Nanobody edits against 7,8-dihydroneopterin aldolase

The target is 7,8-dihydroneopterin aldolase from Verrucomicrobiota.

Target sequence: MFSRKNRTADLILVEELELRSRIGITEEERAEPQRLTVSLELEPARSLSGLGDDLAATVDYFRVCEAVKQLAAERPRSLLETLAEEIAQLILGKFAVCGVTVEVRKYILPDTRWVAVRLRRPE

Starting nanobody sequence: QVQLQESGGGLVQPGGSLRLSCAASGSFDSIINAGWYRQAPGKQREPVAISNRRGDTSYAEPVKGRFTISRDNAQNKVYLQMNSLKPEDTAVYYCWLIAEGQQEPSWGQGTQVTVSS

The two are predicted to dock like this:
């Protein structure tokens, strides 16, 4: 059995996908959608070599992005951690992705560019 | 085309155990991801457990430490061992998997688990 901490995997990257989400610990913060971004590292189940220029042989990142935008918009949440976990579970459960790293950024604080939650699943 | 059949559901008392099985049949290559979702009456379908082809696992927070997912790749079966069952675990449990070459998961029909005195 190989140790996963020592492996380099091919990745499909989504960088700073724009999300609109009602998120925050107060009702006022959740009242209106706010801008978030999400960045994804998708570990495809199959090597990216030898695809034969065939969409069916790889992960359809357009469909991934659409599913994630829909998930983020469909209900309010308090924590970025909750949204990030749901994004990871969505991706693993709908796409041929055997590992995913999810980073959700929130742009609310005036003295920093952003604050973020990053997680990898499966653990 | 992949076909999934769950078994092992039923009625059990709180604190008890059940082992769900999911048999995959049909024409497919290897299983990439497999897992379990559940849906309680009046609630959204929620993830329970997932396993990737390397055997890495993730669990929903309410079931961590109580449920264990495993796979038998030689027999194309996926299992969910459920221990220390609680009334809130009452739901229809759905097996799903994505096999190599598929763009969409395959789903089972579901098996009822009822935890009640």
């Amino acid at each position: 059995m190989f140790s996963r901490k020592n492996r380099t995997a091919d990745l499909i990257l989504v960088e700073e996908l724009e999300l609109r989400s009602r998120i925050g610990i107060t009702e006022e913060e959740r009242a209106e959608p706010q801008r978030l971004t999400v960045s994804l590292e998708l570990e495809p189940a199959r090597s990216l070599s030898g695809l034969g220029d065939d969409l069916a042989a790889t992960v359809d990142y357009f469909r991934v992005c659409e599913a994630v935008k829909q998930l983020a918009a469909e209900r309010p949440r308090s924590l970025l951690e909750t949204l990030a976990e749901e994004i990871a579970q969505l991706i693993l459960g709908k796409f041929a992705v055997c590992g995913v790293t999810v980073e959700v950024r929130k742009y609310i604080l005036p003295d920093t560019r952003w604050v973020a939650v990053r997680l990898r699943r499966p653990e | 085309q992949v076909q999934l059949q769950e078994s092992g559901g039923g009625l059990v008392q709180p604190g008890g155990s059940l082992r769900l099985s999911c048999a995959a049949s049909g024409s497919f290559d290897s299983i990439i991801n497999a897992g379990w979702y559940r849906q309680a009456p009046g609630k959204q379908r929620e993830p329970v457990a997932i396993s990737n082809r390397r055997g890495d696992t993730s669990y929903a927070e309410p079931v961590k430490g109580r449920f264990t997912i495993s796979r038998d790749n030689a027999q194309n079966k996926v299992y969910l061992q459920m221990n220390s069952l609680k009334p809130e675990d009452t739901a229809v449990y759905y097996c799903w998997l994505i096999a190599e070459g598929q763009q969409e998961p395959s789903w089972g029909q579901g098996t009822q688990v009822t935890v009640s005195s």

All structures and binding effects described here are computed, not measured.

Step 1. As a result of the binder edits Asn33 to Ser and Ile98 to Glu, predicted affinity decreases sharply. In the starting design, which remains the baseline, Asn33 hydrogen-bonds to the backbone of target Leu92 and Val97, and Ile98 lies against target Gly93 through Ala96. The variant cannot be placed reliably. Serine may fall short of the backbone, and glutamate may bury a charge.

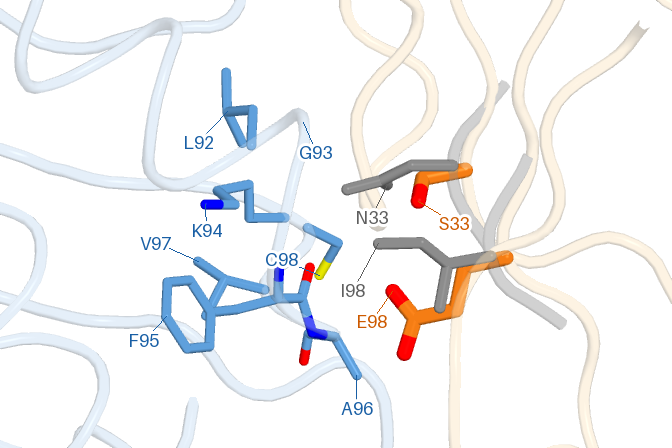
Binder edits Ile98 to Glu and Asn33 to Ser, with old side chains gray, new ones orange and target Leu92 through Cys98 blue. In every panel, a dashed line is a polar contact in that particular model; a bond that most other predictions lack is treated as absent in the text.

Step 2. Two edits are made to the binder: Ile50 to Leu and Asn52 to His. The predicted outcome for binding is a large decline. Baseline Ile50 rests on target Leu92, while Asn52 sits against target Cys98 and Pro122 and hydrogen-bonds to the Cys98 backbone. The new contacts are uncertain, but either altered shape could disturb a close fit.

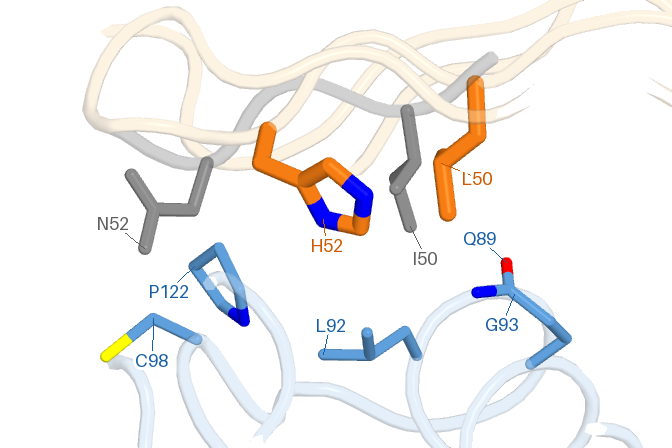
Binder edits Asn52 to His and Ile50 to Leu, with target Leu92, Cys98 and Pro122.

Step 3. After Ser58 to Gln and Ile98 to Ala, the binder is predicted to bind much more loosely. Baseline Ser58 touches target Pro122 and hydrogen-bonds to the backbone of target Glu123. No dependable complex emerges. Glutamine may crowd that loop, while alanine removes most of the nonpolar surface at binder position 98.

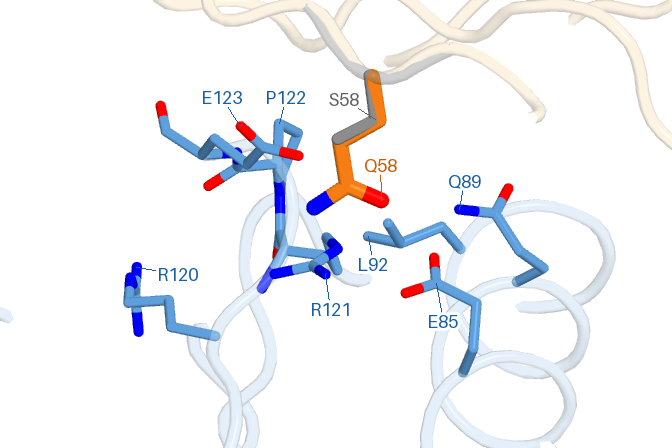
Binder edit Ser58 to Gln, with target Arg120 through Glu123.

Step 4. Predicted binding with the binder edits Ile32 to Leu and Pro105 to Ala worsens. Ile32 contacts target Ala45 and Ala96, whereas Leu32 keeps only Ala45. The Pro105 ring leans on target Lys94, but Ala105 merely grazes Gly93 and Lys94. Thinner packing at either site could explain the decline.

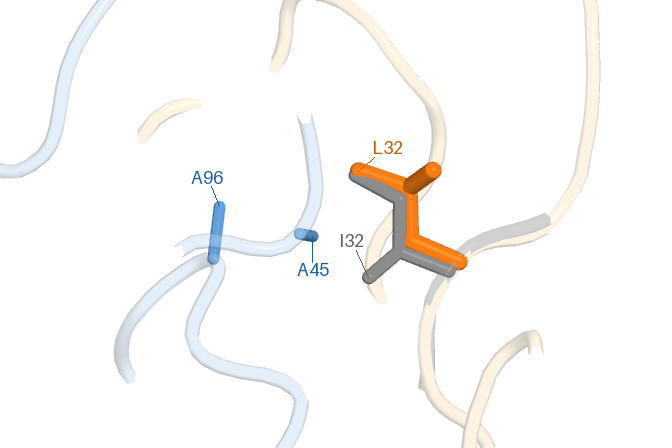
Binder edit Ile32 to Leu, with target Ala45 and Ala96.

Step 5. As a result of Asn52 to Ser and Gly101 to Ser in the binder, computed affinity drops steeply. Baseline Gly101 only brushes target Ala56, and the variant's placement is unresolved. Ser52 may be too short to reach the target's Cys98 backbone, and replacing glycine could restrict the shape of the binder's CDR3 loop.

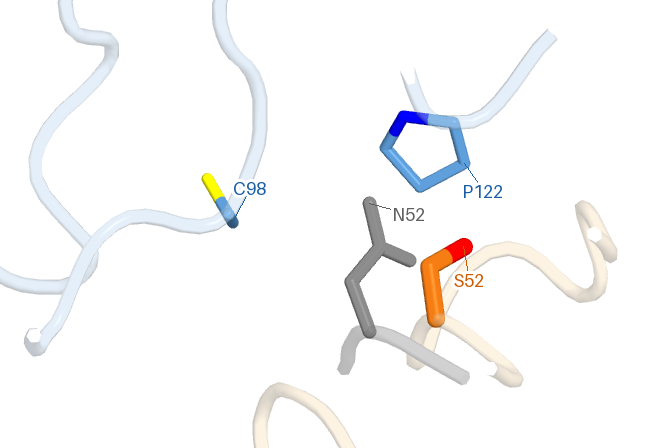
Binder edit Asn52 to Ser, with target Cys98 and Pro122.

Step 6. The binder receives Asn33 to Trp and Thr57 to Val. The modelled outcome is a large loss of binding. Baseline Thr57 hardly meets target Pro122 and Glu123, so the likelier cause is a bulky ring displacing the hydrogen bonds of Asn33. Without a trustworthy structure, this remains an inference.

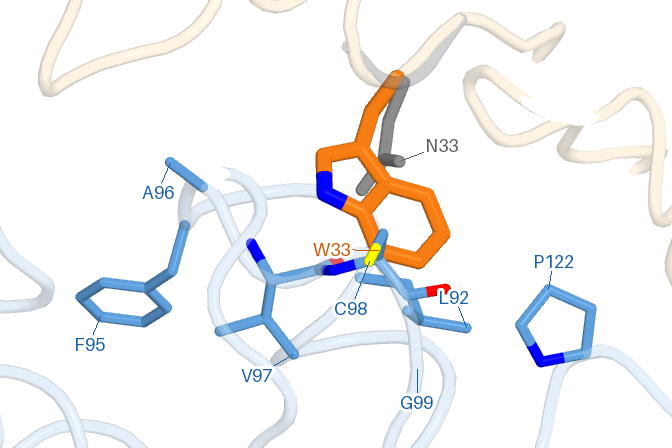
Binder edit Asn33 to Trp, with target Leu92, Phe95 and Val97.

Step 7. After Ser58 to Tyr and Ile98 to Val, the binder is expected to bind far more loosely. Its new contacts cannot be assigned. Tyrosine may not fit where serine meets target Pro122, and valine, one carbon smaller than isoleucine, may cover less of target Gly93 through Ala96.

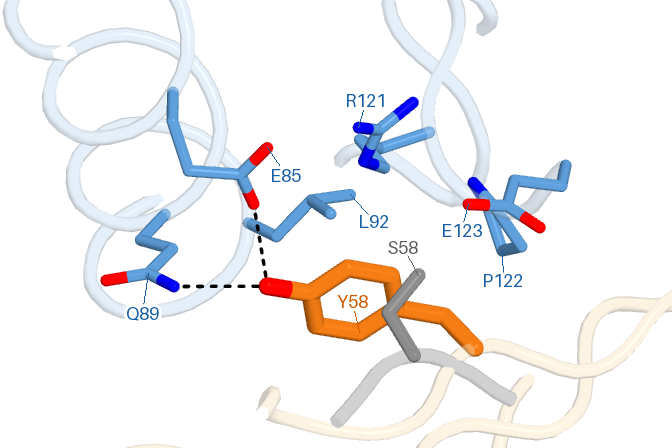
Binder edit Ser58 to Tyr, with target Arg121, Pro122 and Glu123.

Step 8. Computed binding with the binder edits Ile98 to Val and Gln103 to Ile worsens greatly. Baseline Gln103 hydrogen-bonds to the backbone of target Leu55, Ala56 and Thr58, and through its own backbone to target Arg63. The variant has no clear bound position, but an isoleucine side chain cannot hydrogen-bond, and Val98 may again underfill its site.

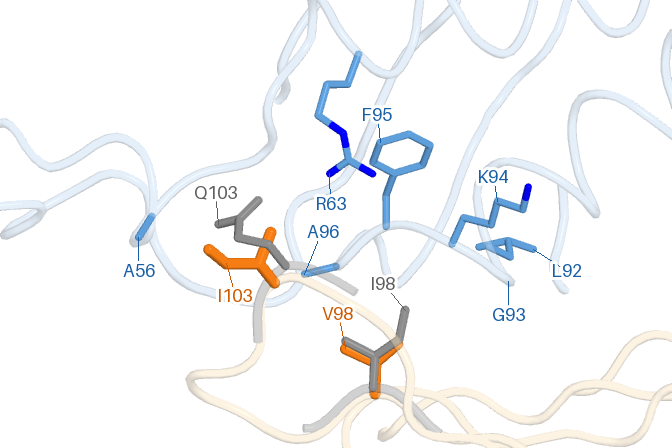
Binder edits Gln103 to Ile and Ile98 to Val, with target Ala56, Arg63 and Gly93 through Ala96.

Step 9. As a result of the binder edits Ile50 to Tyr and Gln103 to Trp, predicted affinity decreases sharply. Large rings replace an aliphatic contact with target Leu92 and an amide bonded to target backbone. Crowding is plausible at either site, though the modelled complex is too uncertain to show it.

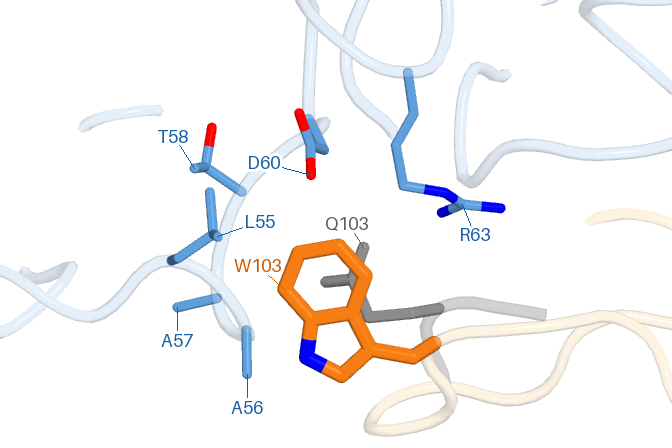
Binder edit Gln103 to Trp, with target Leu55, Ala56, Thr58 and Arg63.

Step 10. Two edits are made to the binder: Asn33 to His and Ile50 to Trp. The predicted outcome for binding is a steep decline. Both original residues meet target Leu92, near the end of a helix. No reliable arrangement is found; the rings may lack room, and histidine may not reproduce asparagine's hydrogen-bond geometry.

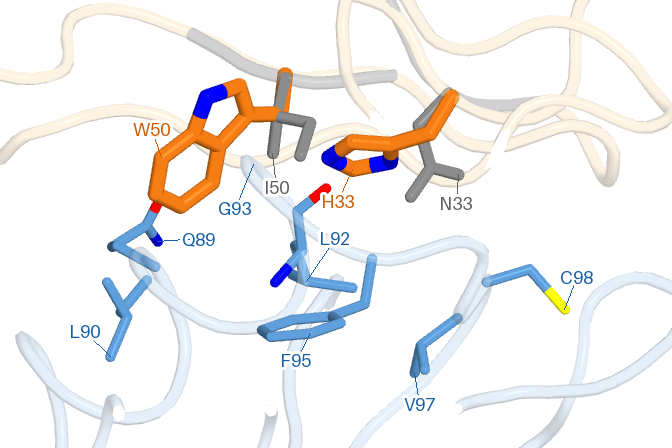
Binder edits Asn33 to His and Ile50 to Trp, with target Gln89, Leu92 and Val97.

Step 11. After Ile32 to Val and Ile98 to Leu, the binder is predicted to bind tighter. Val32 keeps target Ala45 but loses Ala96, and Leu98 rests only on target Phe95. Binder Gln103 also loses its hydrogen bond to the target's Ala56 backbone. These contacts do not explain the gain, although leucine preserves isoleucine's size and nonpolar character. Both edits enter the baseline.

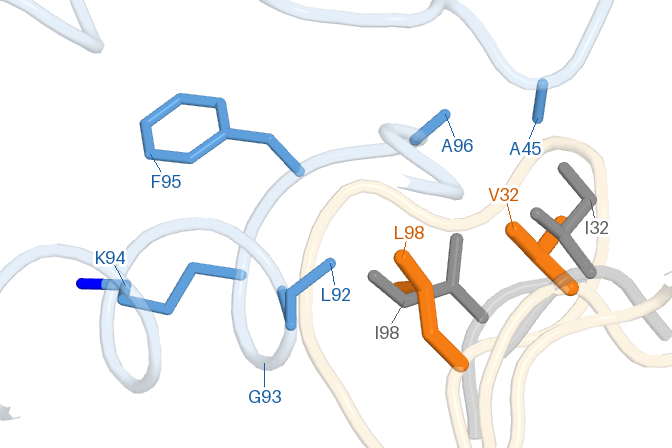
Binder edits Ile98 to Leu and Ile32 to Val, with target Ala45, Phe95 and Ala96.

Step 12. Predicted binding with the binder edits Gln103 to Asn and Pro105 to Ser improves. In the current baseline, Gln103 only skims target Arg63 and Lys94; Asn103 settles against Arg63. Pro105 rests on target Gly93, whereas Ser105 hydrogen-bonds to that residue's backbone through both its own backbone and its side chain. Serine supplies a backbone NH and a hydroxyl that proline lacks, which plausibly suits a free carbonyl at a helix end. Elsewhere, binder Val32 gains contact with target Ala96, and binder Ser58 loses its hydrogen bond to target Glu123. Both edits carry forward.

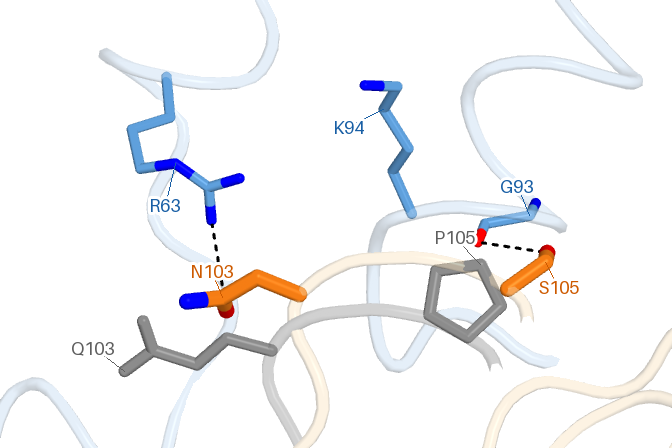
Binder edits Gln103 to Asn and Pro105 to Ser, with target Arg63, Gly93 and Lys94.

Step 13. As a result of Val32 to Met and Leu98 to Glu in the binder, modelled affinity falls far below the baseline. There, Val32 touches target Ala96, and Leu98 now covers target Gly93, Lys94 and Phe95. The variant yields no credible complex. As in step 1, burying glutamate may cost more than the nearby lysine can repay, though methionine could also contribute.

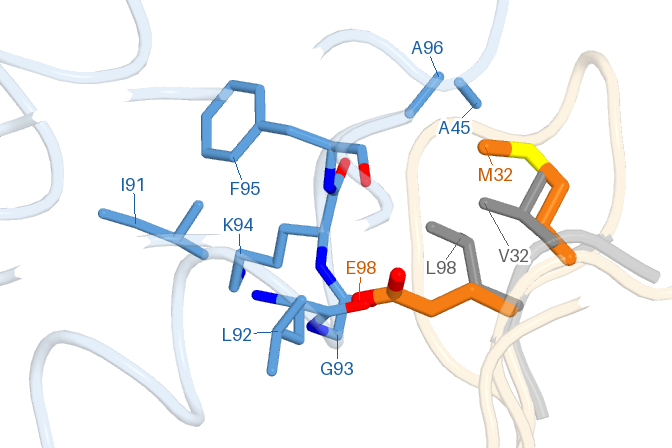
Binder edits Leu98 to Glu and Val32 to Met, with target Ala45 and Gly93 through Ala96.

Step 14. The binder receives Val32 to Leu and Arg53 to Met. The predicted outcome for binding is an improvement. Leu32 retains valine's contact with target Ala96. Arg53 lies against target Ala45 and hydrogen-bonds to its backbone, but brings a positive charge close to target Arg46. Met53 keeps the packing without the bond or the charge, so relief of repulsion may outweigh the lost bond. Leucine's acceptance here also suggests that the decline in step 4 comes from Ala105 or the different surrounding sequence. Both edits join the baseline.

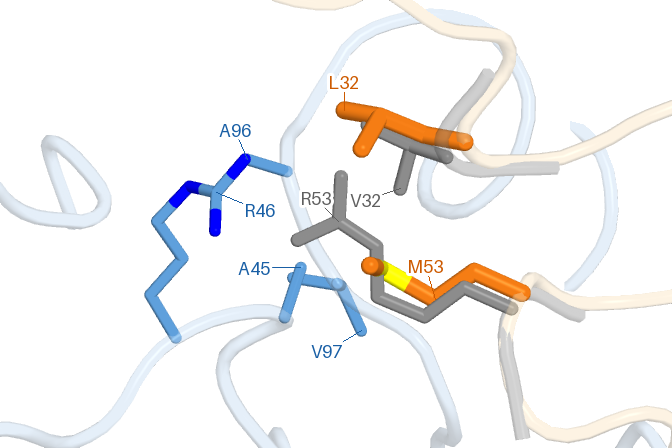
Binder edits Val32 to Leu and Arg53 to Met, with target Ala45, Arg46 and Ala96.

Step 15. After Arg54 to Gly and Ser58 to Tyr, the binder is expected to bind much more loosely. Baseline Arg54, although near the positive target Arg120, forms a salt bridge with target Glu43 and lies against Cys98. Glycine can do neither. The new geometry is unresolved, but tyrosine may also crowd target Pro122 and Glu123, where Ser58 sits.

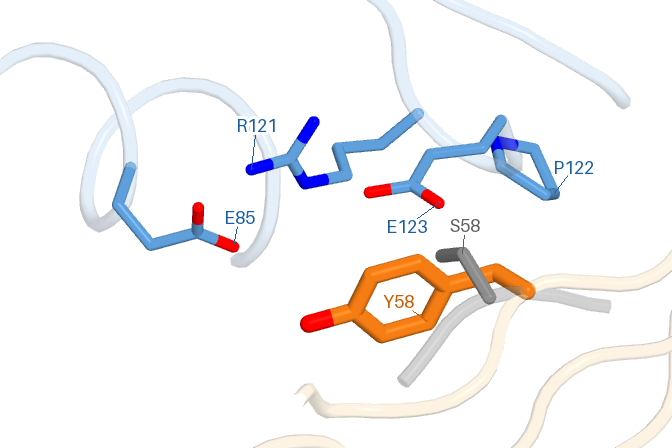
Binder edit Ser58 to Tyr, with target Glu85 and Arg121 through Glu123.

Step 16. Computed binding with the binder edits Ser58 to Asn and Ser105 to Thr worsens greatly. Asn58 keeps target Pro122 but loses Glu123. Thr105 retains the side-chain hydrogen bond to target Gly93 but loses the one between backbones. Binder Arg54 also leaves target Cys98, and the salt bridge from binder Lys64 to target Glu123 breaks. Even modest added bulk seems to shift the interface.

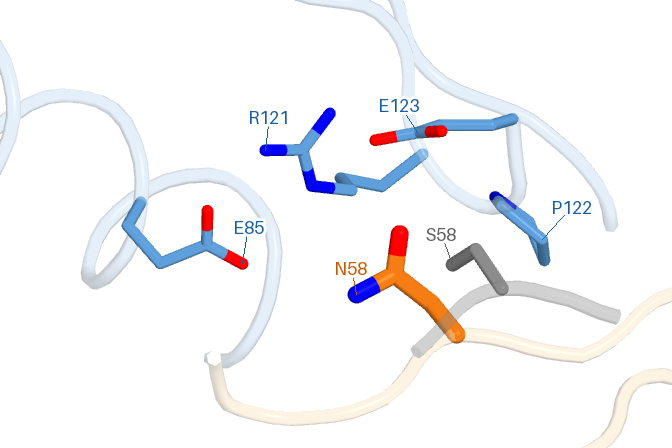
Binder edit Ser58 to Asn, with target Arg121, Pro122 and Glu123.

Step 17. As a result of the binder edits Met53 to Ser and Leu98 to Val, predicted affinity decreases sharply. Ser53 scarcely reaches target Ala45, where methionine packs, and Val98 trades target Gly93 and Lys94 for Ala96 while keeping Phe95. Binder Leu32 moves from target Ala96 to Ala45, and binder Ile50 and Asn52 lose target Pro122. Binder Glu104 gains a salt bridge with target Arg63 and contact with Phe95, apparently too little to compensate.

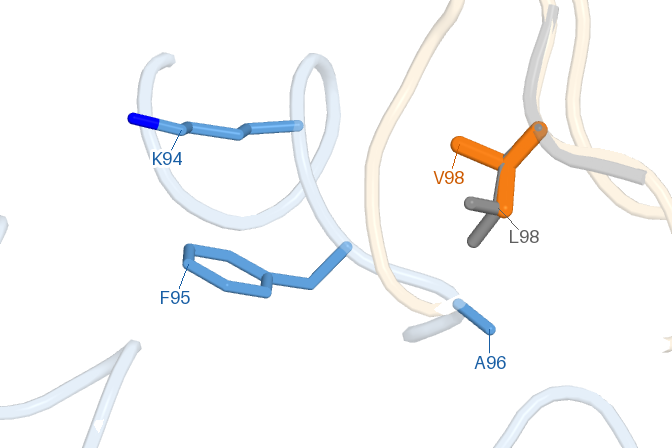
Binder edit Leu98 to Val, with target Lys94, Phe95 and Ala96.

Step 18. Two edits are made to the binder: Asp29 to Ser and Glu100 to Asp. The predicted outcome for binding is essentially no change. Neither residue at position 29 makes steady contact, and Asp100 preserves glutamate's salt bridge with target Arg46, suggesting that either length serves. The baseline keeps Asp29 and Glu100.

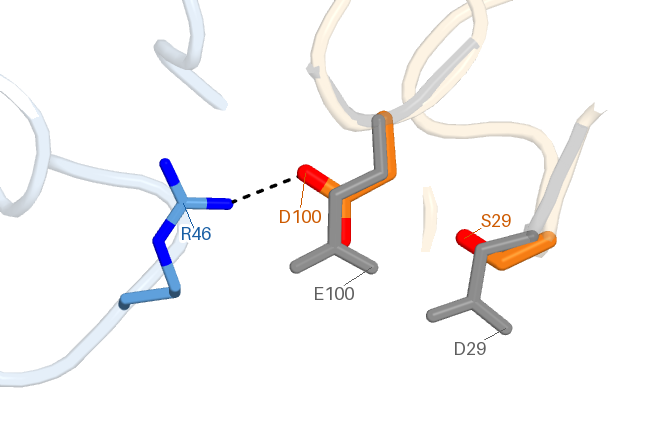
Binder edits Glu100 to Asp and Asp29 to Ser, with target Arg46.

Step 19. After Asp56 to Lys and Ser58 to Asp, the binder is predicted to bind far more loosely. Both positions still touch target Pro122. Lys56 adds a hydrogen bond to the target's Glu123 backbone but approaches the like-charged Arg120. Asp58 gains a salt bridge with target Arg121 while losing Glu123, and binder Ile50 loses target Pro122. Repulsion and lost packing may outweigh the new polar contacts, and neither edit is kept.

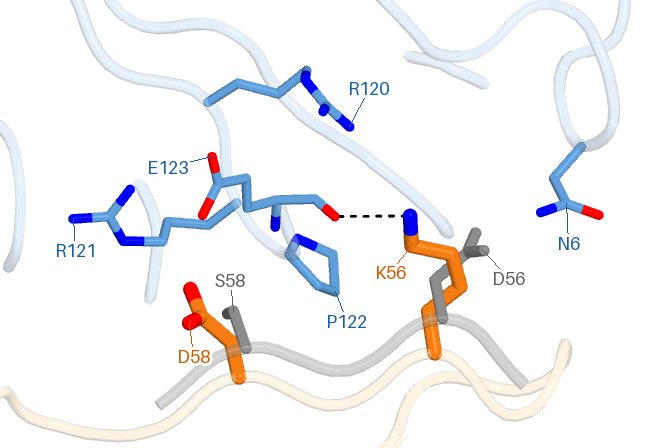
Binder edits Ser58 to Asp and Asp56 to Lys, with target Arg120 through Glu123.

The best design is the baseline from step 14, which differs from the start by Ile32 to Leu, Arg53 to Met, Ile98 to Leu, Gln103 to Asn and Pro105 to Ser. It is predicted to bind far better than the start, with moderate confidence in the modelled interface.

Final sequence: QVQLQESGGGLVQPGGSLRLSCAASGSFDSILNAGWYRQAPGKQREPVAISNMRGDTSYAEPVKGRFTISRDNAQNKVYLQMNSLKPEDTAVYYCWLLAEGQNESSWGQGTQVTVSS

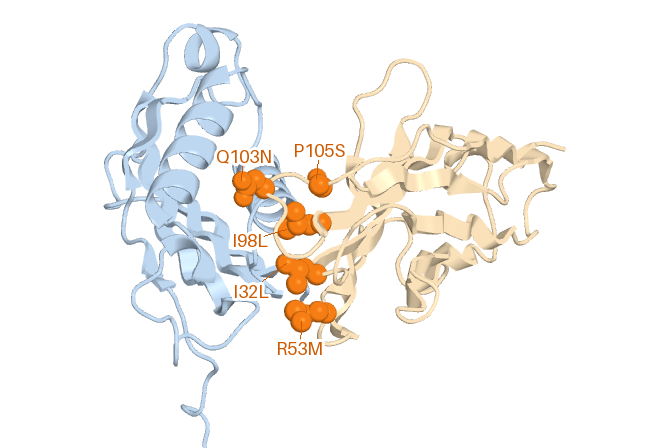
The whole final complex, with the target pale blue, the binder pale orange and side chains that differ from the start as orange spheres.

Against this target, the predictions favor a binder that combines nonpolar packing with hydrogen bonds to the backbone along target Leu92 through Cys98. Because the edits come in pairs, preferences at single positions are inferences. For packing, the favored binder residues are Leu98 over target Gly93 through Phe95, Leu32 on Ala96, Ile50 on Leu92 and Pro122, and a long, uncharged Met53 on Ala45. The binder's unedited Trp96 also covers target Gly93. For hydrogen bonding, they favor compact polar residues: binder Asn33 to target Leu92 and Val97, Asn52 to Cys98, and Ser105 to Gly93.

Around this core, the favored binder keeps a small Ser58 beside target Pro122 and places Asn103 against target Arg63. Its salt bridges run from Arg54 to target Glu43, from Lys64 to target Glu123, and from either acidic residue at position 100 to target Arg46. The predictions disfavor binders with a charged or shortened side chain at 98, aromatic rings at 33, 50, 52 or 103, or anything larger than serine at 58. They also suggest avoiding positive charge near the target's arginines unless it has an acidic partner.